Client: The target is the transferrin-binding protein-like solute binding protein from Paralysiella testudinis, possibly just one domain of it: MSYARYGVVKVDGNPIVFAQGNLSTDTPTTGKATYEGLSVHVAGSAAPITGDSRFDVDFGAKKLIGVVGVAGGGIELSADITGNTFSGTHQISGVQTQGAFYGPQAAELSGTYSNKAANYNGAFGAVKQP

The starting nanobody, numbered sequentially along its chain: QVQLQESGGGLVQAGGSLRLSCAASGTISDVIYDGWYRQAPGKQREWVAGIFSRGSTFYADFVKGRFTISRDNAKNTVFLQMNSLKPEDTAVYYCNRQTSDNFGKPAPWGKGTQVTVSS

This is the structural model for those sequences.
């Protein structure tokens, strides 16, 4: 990724997930796009697990749906888009998601997710596909 | 207007297999994502598997490589192959489809198909 970075760092022994970068200033307001990338998942005290990620975005409808891969499984994510950011709670998984678009014309997206009841969180980053 | 109809459920012994079908009718819009979900009595509906328009597949942890989602575009049908079934897989199974027409909106749930796994 060229405009965003995401991951996990330890702060006083506690894993903290993050996503950051050069925010998009010209995020599209119409059209649709597919994003593909990677993720990192943190559950309790277990070691972080990397996985795939994929997102379909409808900039006109201001909606995002995605899945992050987790050790032979996956977690569904959904969010509403406001400007160059997105946030939401997936109605079935219960997972909270927040993030942003990065680079020109939302070239990349990145964010974090959490499920407090299930005691896990994670981060993801993905690149717009042609 | 698109309708999705689940079928292929039934009673099976533990360790057995079933193949669920999700037949789509009437649709014309490009498919973006298909998902399988299940709901056991007294529990919330939970995601089982998903397949994106470009073929990427994702699975919930509890299937542990036992289930396979696939799509036959010529028949406009999504499948869930369920192997090594366990009593805890007993549930009503539902499919749901995201298309360019309904993207990001909740779709109404169908009747589902009952899967019962005996010990």
């Amino acid at each position: 990724m060229s405009y965003a970075r995401y991951g996990v760092v330890k702060v006083d022994g506690n894993p903290i997930v993050f996503a950051q970068g050069n925010l998009s200033t010209d995020t599209p307001t119409t059209g649709k796009a597919t994003y593909e990338g990677l993720s990192v998942h943190v559950a309790g005290s277990a070691a972080p697990i990397t996985g795939d990620s994929r997102f379909d975005v409808d900039f006109g409808a201001k909606k995002l749906i995605g899945v992050v891969g987790v050790a032979g499984g996956g977690i569904e994510l959904s969010a509403d888009i406001t400007g160059n950011t997105f946030s939401g709670t997936h109605q079935i998984s219960g997972v909270q998601t927040q993030g942003a678009f990065y680079g020109p014309q939302a070239a990349e997206l990145s964010g974090t997710y959490s499920n407090k009841a299930a005691n896990y969180n994670g981060a993801f980053g993905a690149v717009k596909q042609p | 207007q698109v309708q999705l109809q689940e079928s292929g459920g039934g009673l099976v012994q533990a360790g057995g297999s079933l193949r669920l079908s999700c037949a789509a009718s009437g649709t014309i819009s490009d498919v973006i994502y298909d998902g399988w979900y299940r709901q056991a009595p007294g529990k919330q509906r939970e995601w089982v598997a998903g397949i994106f328009s470009r073929g990427s597949t994702f699975y919930a942890d509890f299937v542990k490589g036992r289930f396979t989602i696939s799509r036959d575009n010529a028949k406009n049908t999504v499948f869930l192959q369920m192997n090594s079934l366990k009593p805890e897989d007993t549930a009503v199974y539902y499919c749901n489809r995201q298309t360019s027409d309904n993207f990001g909106k909740p779709a109404p749930w169908g009747k589902g198909t009952q899967v019962t796994v005996s010990s």

Consultant: All the structures and effects discussed here are computed, with no binding measured.

Client: The binder's Phe52, in CDR2, rests against the target's Arg54, Asp56, Gly66 and Val67. Claim: the F52E variant is a better binder than the starting design. Agree or disagree?

Consultant: Disagree; it is predicted to bind far worse, and no reliable pose emerges. Glutamate might pair with the target's Arg54, but it probably loses the ring's broad contact and brings a negative charge near Asp56.

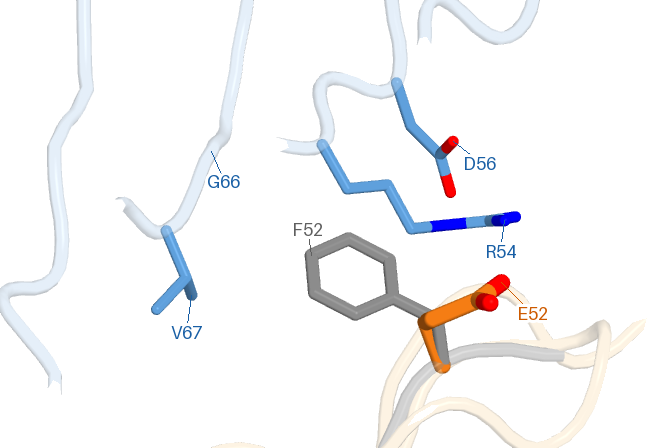
F52E laid onto the earlier design's pose, with the old side chain gray, the new one orange, and target Arg54, Asp56, Gly66 and Val67 blue. In every panel, a dashed line is a polar contact in that particular model; the text follows the consensus of the predictions, so the two can differ.

Client: In CDR1, the binder's Tyr33 lies against target Ile65, Val67 and Glu76, hydrogen-bonding to the last. Could Y33R weaken the interaction?

Consultant: Yes, the prediction is a large loss, with no convincing docked arrangement. Although arginine complements glutamate, a flexible, charged chain is probably a poor cover for the two hydrophobic residues.

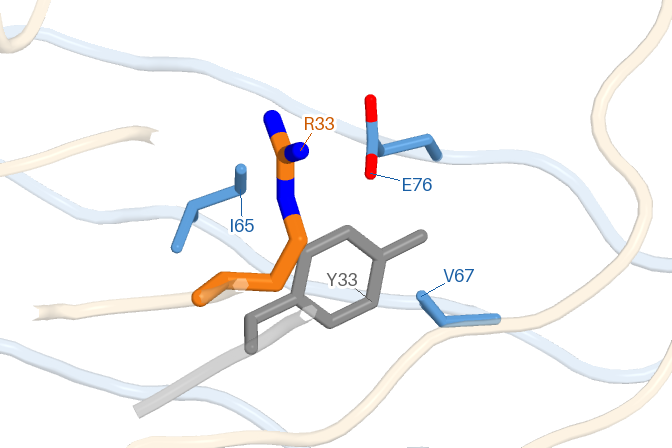
Y33R with target Ile65, Val67 and Glu76.

Client: The binder's own Arg54, in CDR2, hydrogen-bonds to the backbone of target Pro130. Say we engineered R54V into the binder. Gain, loss, or no real change?

Consultant: A predicted loss. Valine only grazes target Thr34, Arg54 and Asp56. It gives up the hydrogen bond and seems to offer these polar neighbors little in return.

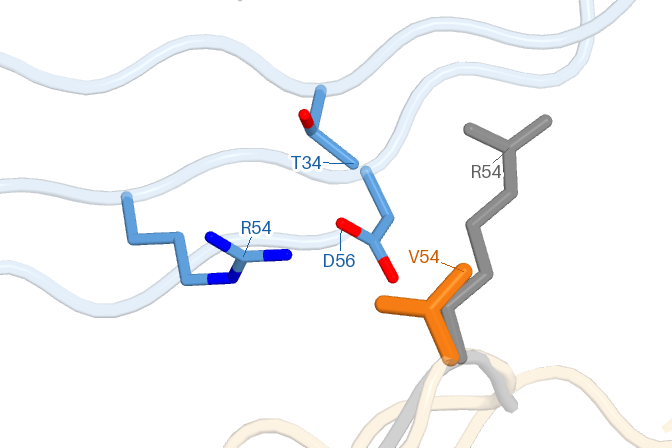
R54V with target Thr34, Arg54 and Asp56, the old binder laid onto the new pose.

Client: Take that same arginine, with its bond to target Pro130. In which direction does R54D push binding?

Consultant: Upward in the prediction, so this becomes the running best. The aspartate forms a salt bridge with target Arg54, which plausibly outweighs the like charge of target Glu36 nearby. Binder Ser56 and Ser100 gain hydrogen bonds to target Arg54 and Lys32 respectively, while binder Phe58 loses touch with target Gly69.

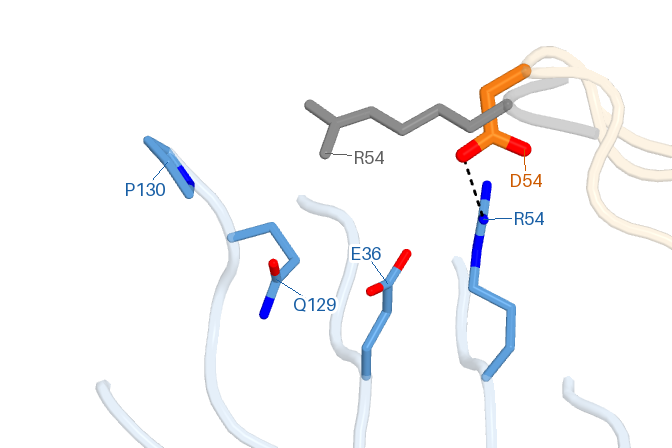
R54D with target Glu36, Arg54, Gln129 and Pro130.

Client: In CDR3, the binder's Pro106 sits against target Gln91. Claim: the P106S variant is a better binder than the running best. Agree or disagree?

Consultant: Disagree; modelled binding is far worse, and the binder cannot be placed with confidence. Proline restricts the backbone, so it may be holding the loop in a shape this design needs.

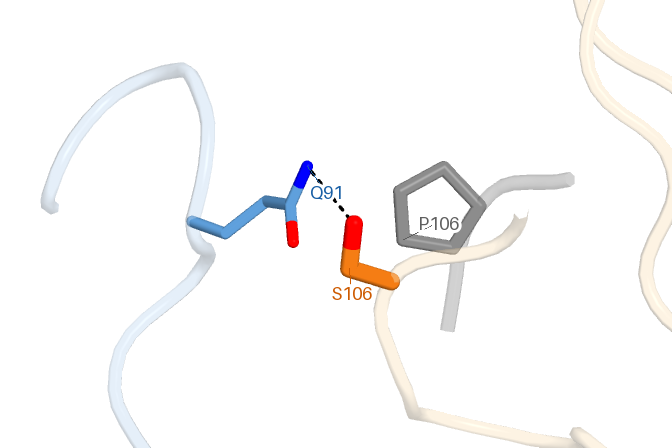
P106S with target Gln91.

Client: Back to the binder's Tyr33, which covers target Ile65 and Val67 and bonds to Glu76. Could Y33W weaken the interaction?

Consultant: Yes, it is expected to weaken it greatly, leaving no dependable pose. Aromatic character alone appears insufficient: tryptophan is bulkier and lacks the hydroxyl that can reach the glutamate.

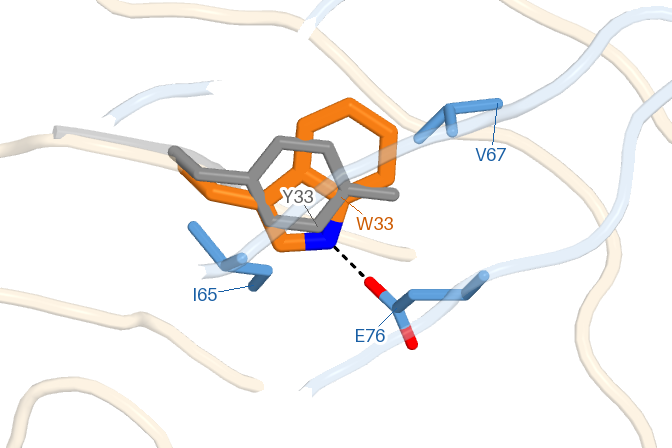
Y33W with target Ile65, Val67 and Glu76.

Client: The binder's Val31, in CDR1, makes no lasting contact with the target. Say we engineered in V31I. Gain, loss, or no real change?

Consultant: A computed loss. Isoleucine makes no lasting contact either, and binder Phe58 comes away from target Asp52. The effect may be indirect, since the contacts at the swapped position don't explain it.

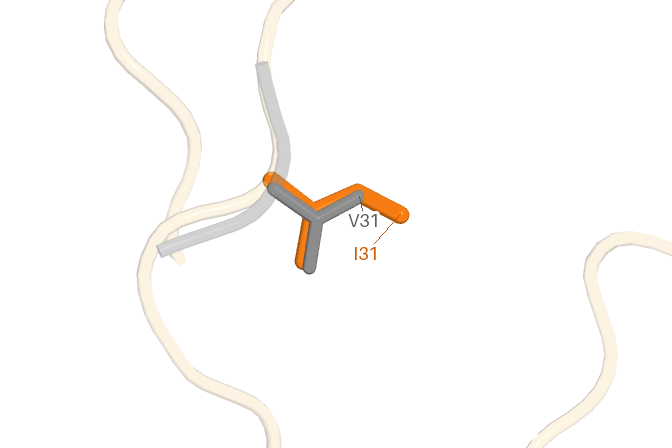
V31I, with no target residue close enough to draw.

Client: Consider the binder's Pro106 again, against target Gln91. In which direction does P106A push binding?

Consultant: Sharply downward in the prediction, without a trustworthy pose. With alanine and serine faring alike, the likely issue in this design is losing the proline ring, whatever the polarity of its replacement.

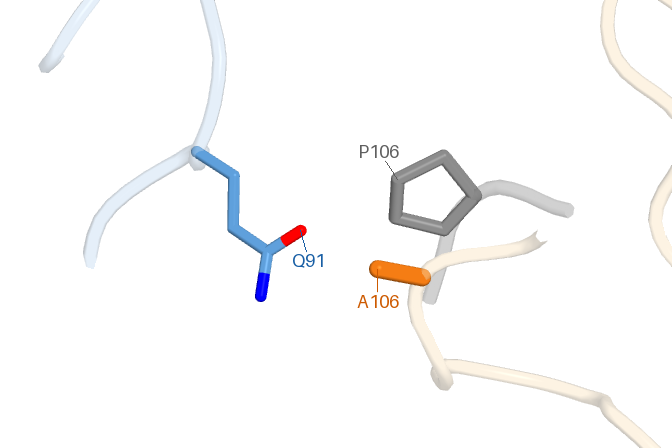
P106A with target Gln91.

Client: The binder's Ser100, in CDR3, hydrogen-bonds to target Lys32. Claim: the S100Q variant is a better binder than the running best. Agree or disagree?

Consultant: Disagree; it is predicted to bind worse. Glutamine merely brushes target Lys32 and Asp58, and the hydrogen bond is gone. Its polar tip may extend too far to take the place of serine's hydroxyl.

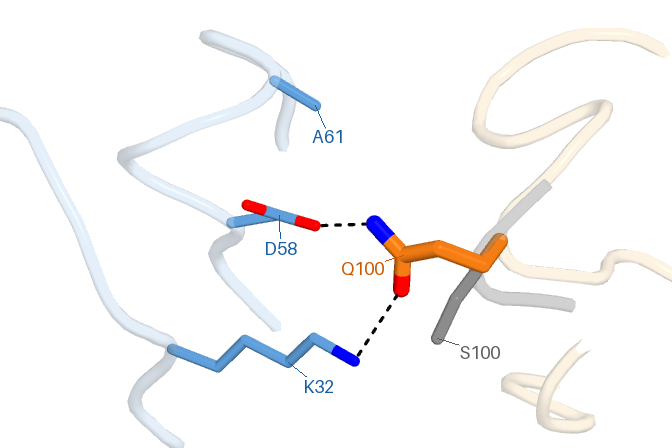
S100Q with target Lys32, Asp58 and Ala61.

Client: Binder Asp54 pairs with target Arg54 near Glu36, binder Phe58 in CDR2 lies on target Asp52, Arg54 and Val67, and binder Pro106 meets target Gln91. Could D54G+F58T+P106S weaken the interaction?

Consultant: Unlikely; the model has it strengthening, and all three swaps enter the running best. The pose shifts. Gly54 has no stable contact, Thr58 lightly touches target Arg54 and Val67, and Ser106 skims target Gln91.

Binder Asp61 and Phe62 gain backbone-to-backbone hydrogen bonds with target Gly72, and binder Ile32 moves from target Asp56 to Lys63. Binder Phe52 leaves target Val67, and binder Ser100 loses its bond to target Lys32. The new seating may explain the gain, and why serine is now tolerated at binder position 106, but this variant cannot assign credit to any single swap.

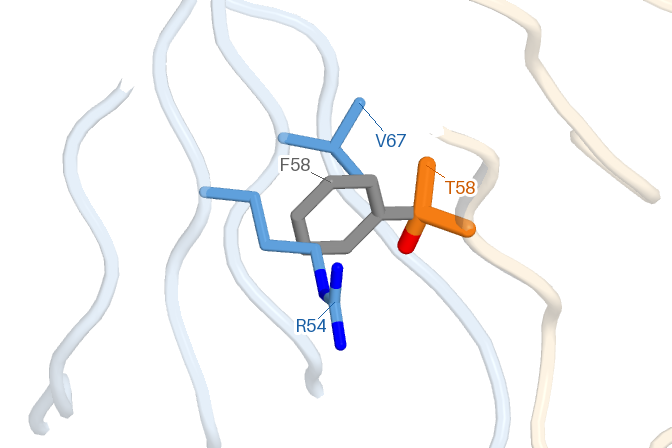
F58T with target Arg54 and Val67, the old binder laid onto the new pose.

Client: In CDR3, the backbone of binder Gly104 hydrogen-bonds to target Gln91. Say we engineered in G104T. Gain, loss, or no real change?

Consultant: Loss, according to the model. Threonine makes only glancing contact with target Asp80 and Gln91, and the backbone bond disappears, although binder Ser56 gains a hydrogen bond to target Asp56. A branched side chain probably hinders the close approach that glycine allows.

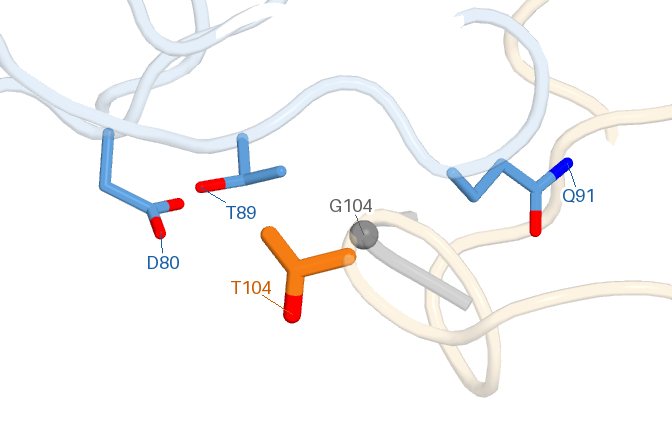
G104T with target Asp80, Thr89 and Gln91.

Client: The binder's Thr58 is in light contact with target Arg54 and Val67. In which direction does T58P push binding?

Consultant: Steeply downward, as computed. Proline does rest on target Val67, so the contacts alone don't account for it. Its constrained backbone and missing amide hydrogen may distort this stretch of the binder.

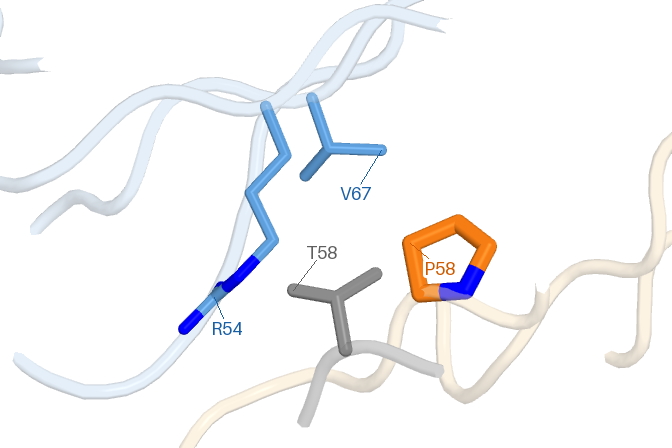
T58P with target Arg54 and Val67.

Client: The binder's Phe103, in CDR3, lies against target Lys63, Ser78 and Ala79. Claim: the F103L variant is a better binder than the running best. Agree or disagree?

Consultant: Disagree; predicted binding is far worse. Leucine touches target Lys63 and Ile65 but not Ser78 or Ala79, and binder Ile32 also loses target Lys63. This patch seems to need the reach and flat face of a ring.

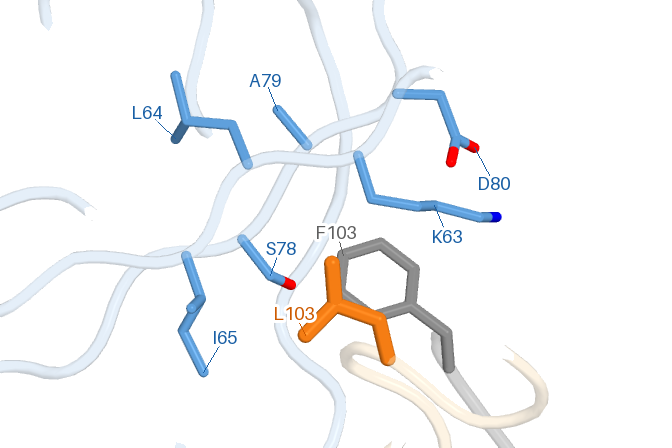
F103L with target Lys63, Leu64, Ile65, Ser78, Ala79 and Asp80.

Client: In the current pose, binder Tyr33 contacts target Ile65 and Glu76, still hydrogen-bonding to the glutamate. Could Y33H weaken the interaction?

Consultant: Yes, a severe weakening is predicted, with no well-defined complex. Histidine can donate a hydrogen bond but is shorter and more polar. Taken with arginine and tryptophan, this suggests the site needs tyrosine's particular combination of ring, length and hydroxyl.

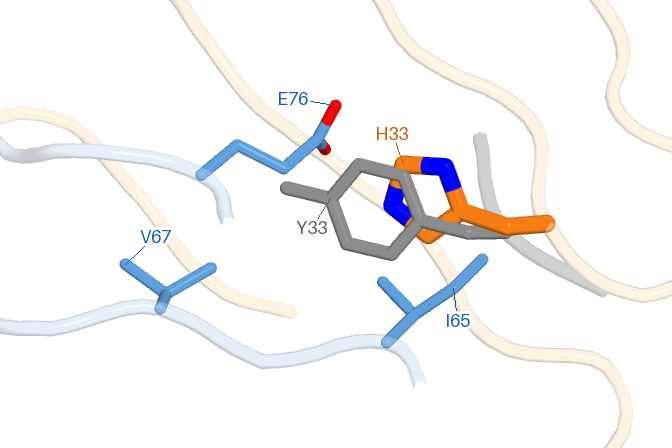
Y33H with target Ile65, Val67 and Glu76.

Client: Binder Ser53 and Thr57, in CDR2, just brush target Lys32 and Arg54 respectively, and binder Ser106 brushes target Gln91. Say we engineered in S53H+T57I+S106R. Gain, loss, or no real change?

Consultant: A large predicted loss, and the docking becomes uncertain. Each swap adds bulk, so crowding is possible, but the blame cannot be divided among them.

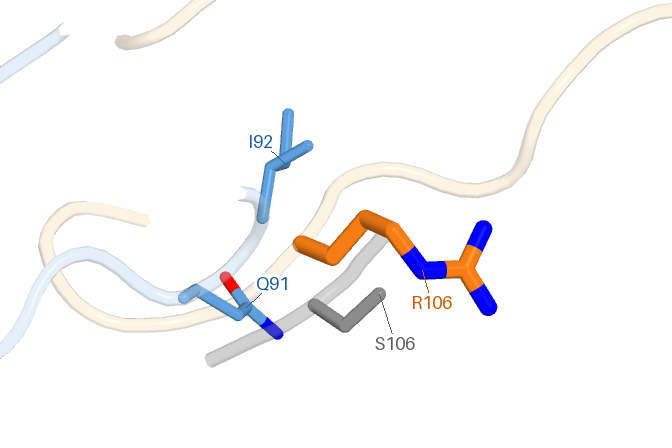
S106R with target Gln91 and Ile92.

Client: Return to binder Thr58, lightly touching target Arg54 and Val67. In which direction does T58F push binding?

Consultant: Downward in the model, even though the restored ring lies on target Asp52, Arg54 and Val67. This isolates one of the swaps carried forward together and favors threonine in the present design. Perhaps the smaller residue lets the rest of the binder sit better.

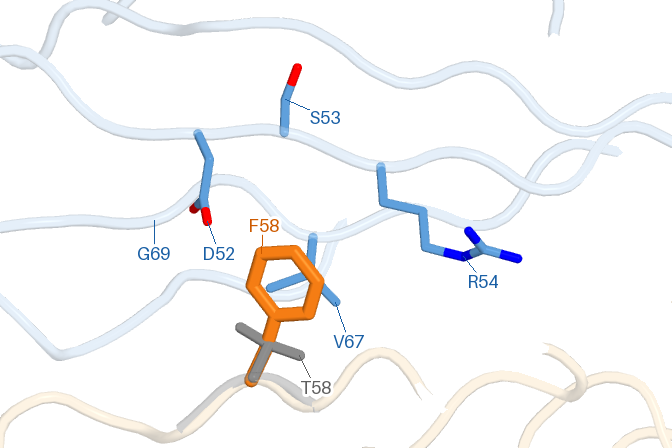
T58F with target Asp52, Ser53, Arg54, Val67 and Gly69, the old binder laid onto the new pose.

Client: The binder's Ala107, in CDR3, has no persistent target contact. Claim: the A107G variant is a better binder than the running best. Agree or disagree?

Consultant: Agree, it is predicted to bind better, and the swap is kept. Glycine makes no steady contact itself, but binder Gln98 now meets target His90, binder Phe103 reaches target Ile65, and binder Gly104 bonds backbone to backbone with target Gln91. Extra backbone freedom may let CDR3 settle against the target.

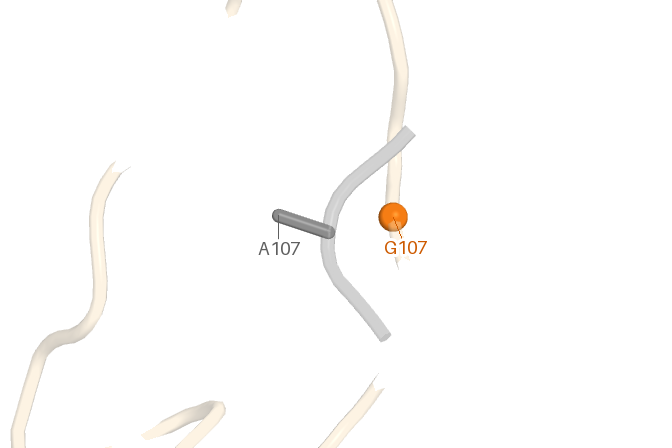
A107G, with no target residue close enough to draw.

Client: Which design is best overall?

Consultant: That last variant, which is R54G+F58T+P106S+A107G relative to the start. It is predicted to bind far better than the starting design, with a confidently modelled interface.

Its sequence: QVQLQESGGGLVQAGGSLRLSCAASGTISDVIYDGWYRQAPGKQREWVAGIFSGGSTTYADFVKGRFTISRDNAKNTVFLQMNSLKPEDTAVYYCNRQTSDNFGKSGPWGKGTQVTVSS

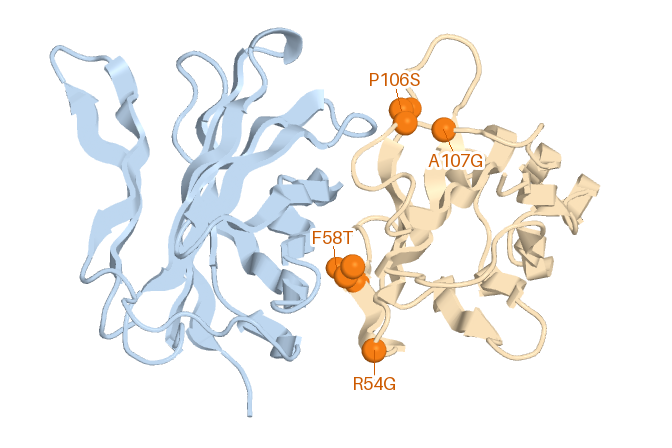
The whole final complex, with the target pale blue, the binder pale orange, and side chains that differ from the start as orange spheres.

Client: What does this target want from a binder?

Consultant: The predictions favor aromatic side chains across its strands: binder Tyr33 on target Ile65 and Glu76, binder Phe52 on target Arg54, Asp56, Ile65 and Gly66, and binder Phe103 on target Lys63, Ile65, Ser78 and Ala79. Target Glu76 takes hydrogen bonds from binder Tyr33, Tyr37 and Trp47, while binder Tyr37 and Trp109 cover target Ile92. Of these binder residues, only Tyr33, Phe52 and Phe103 are tested by swaps.

At the target's loops, the models favor close backbone contact, with binder Asp61 and Phe62 bonding to target Gly72, and binder Gly104 and Ser106 to target Gln91. Small residues suit this arrangement: threonine at binder position 58 and glycine at 104 and 107. Binder positions 54 and 106 depend on context, since aspartate and proline serve in the earlier pose, while glycine and serine are supported only as part of a combination.

The predictions argue against replacing the three tested aromatics, even with similar residues, against proline at binder position 58, and against added bulk at binder positions 31, 58, 100 and 104.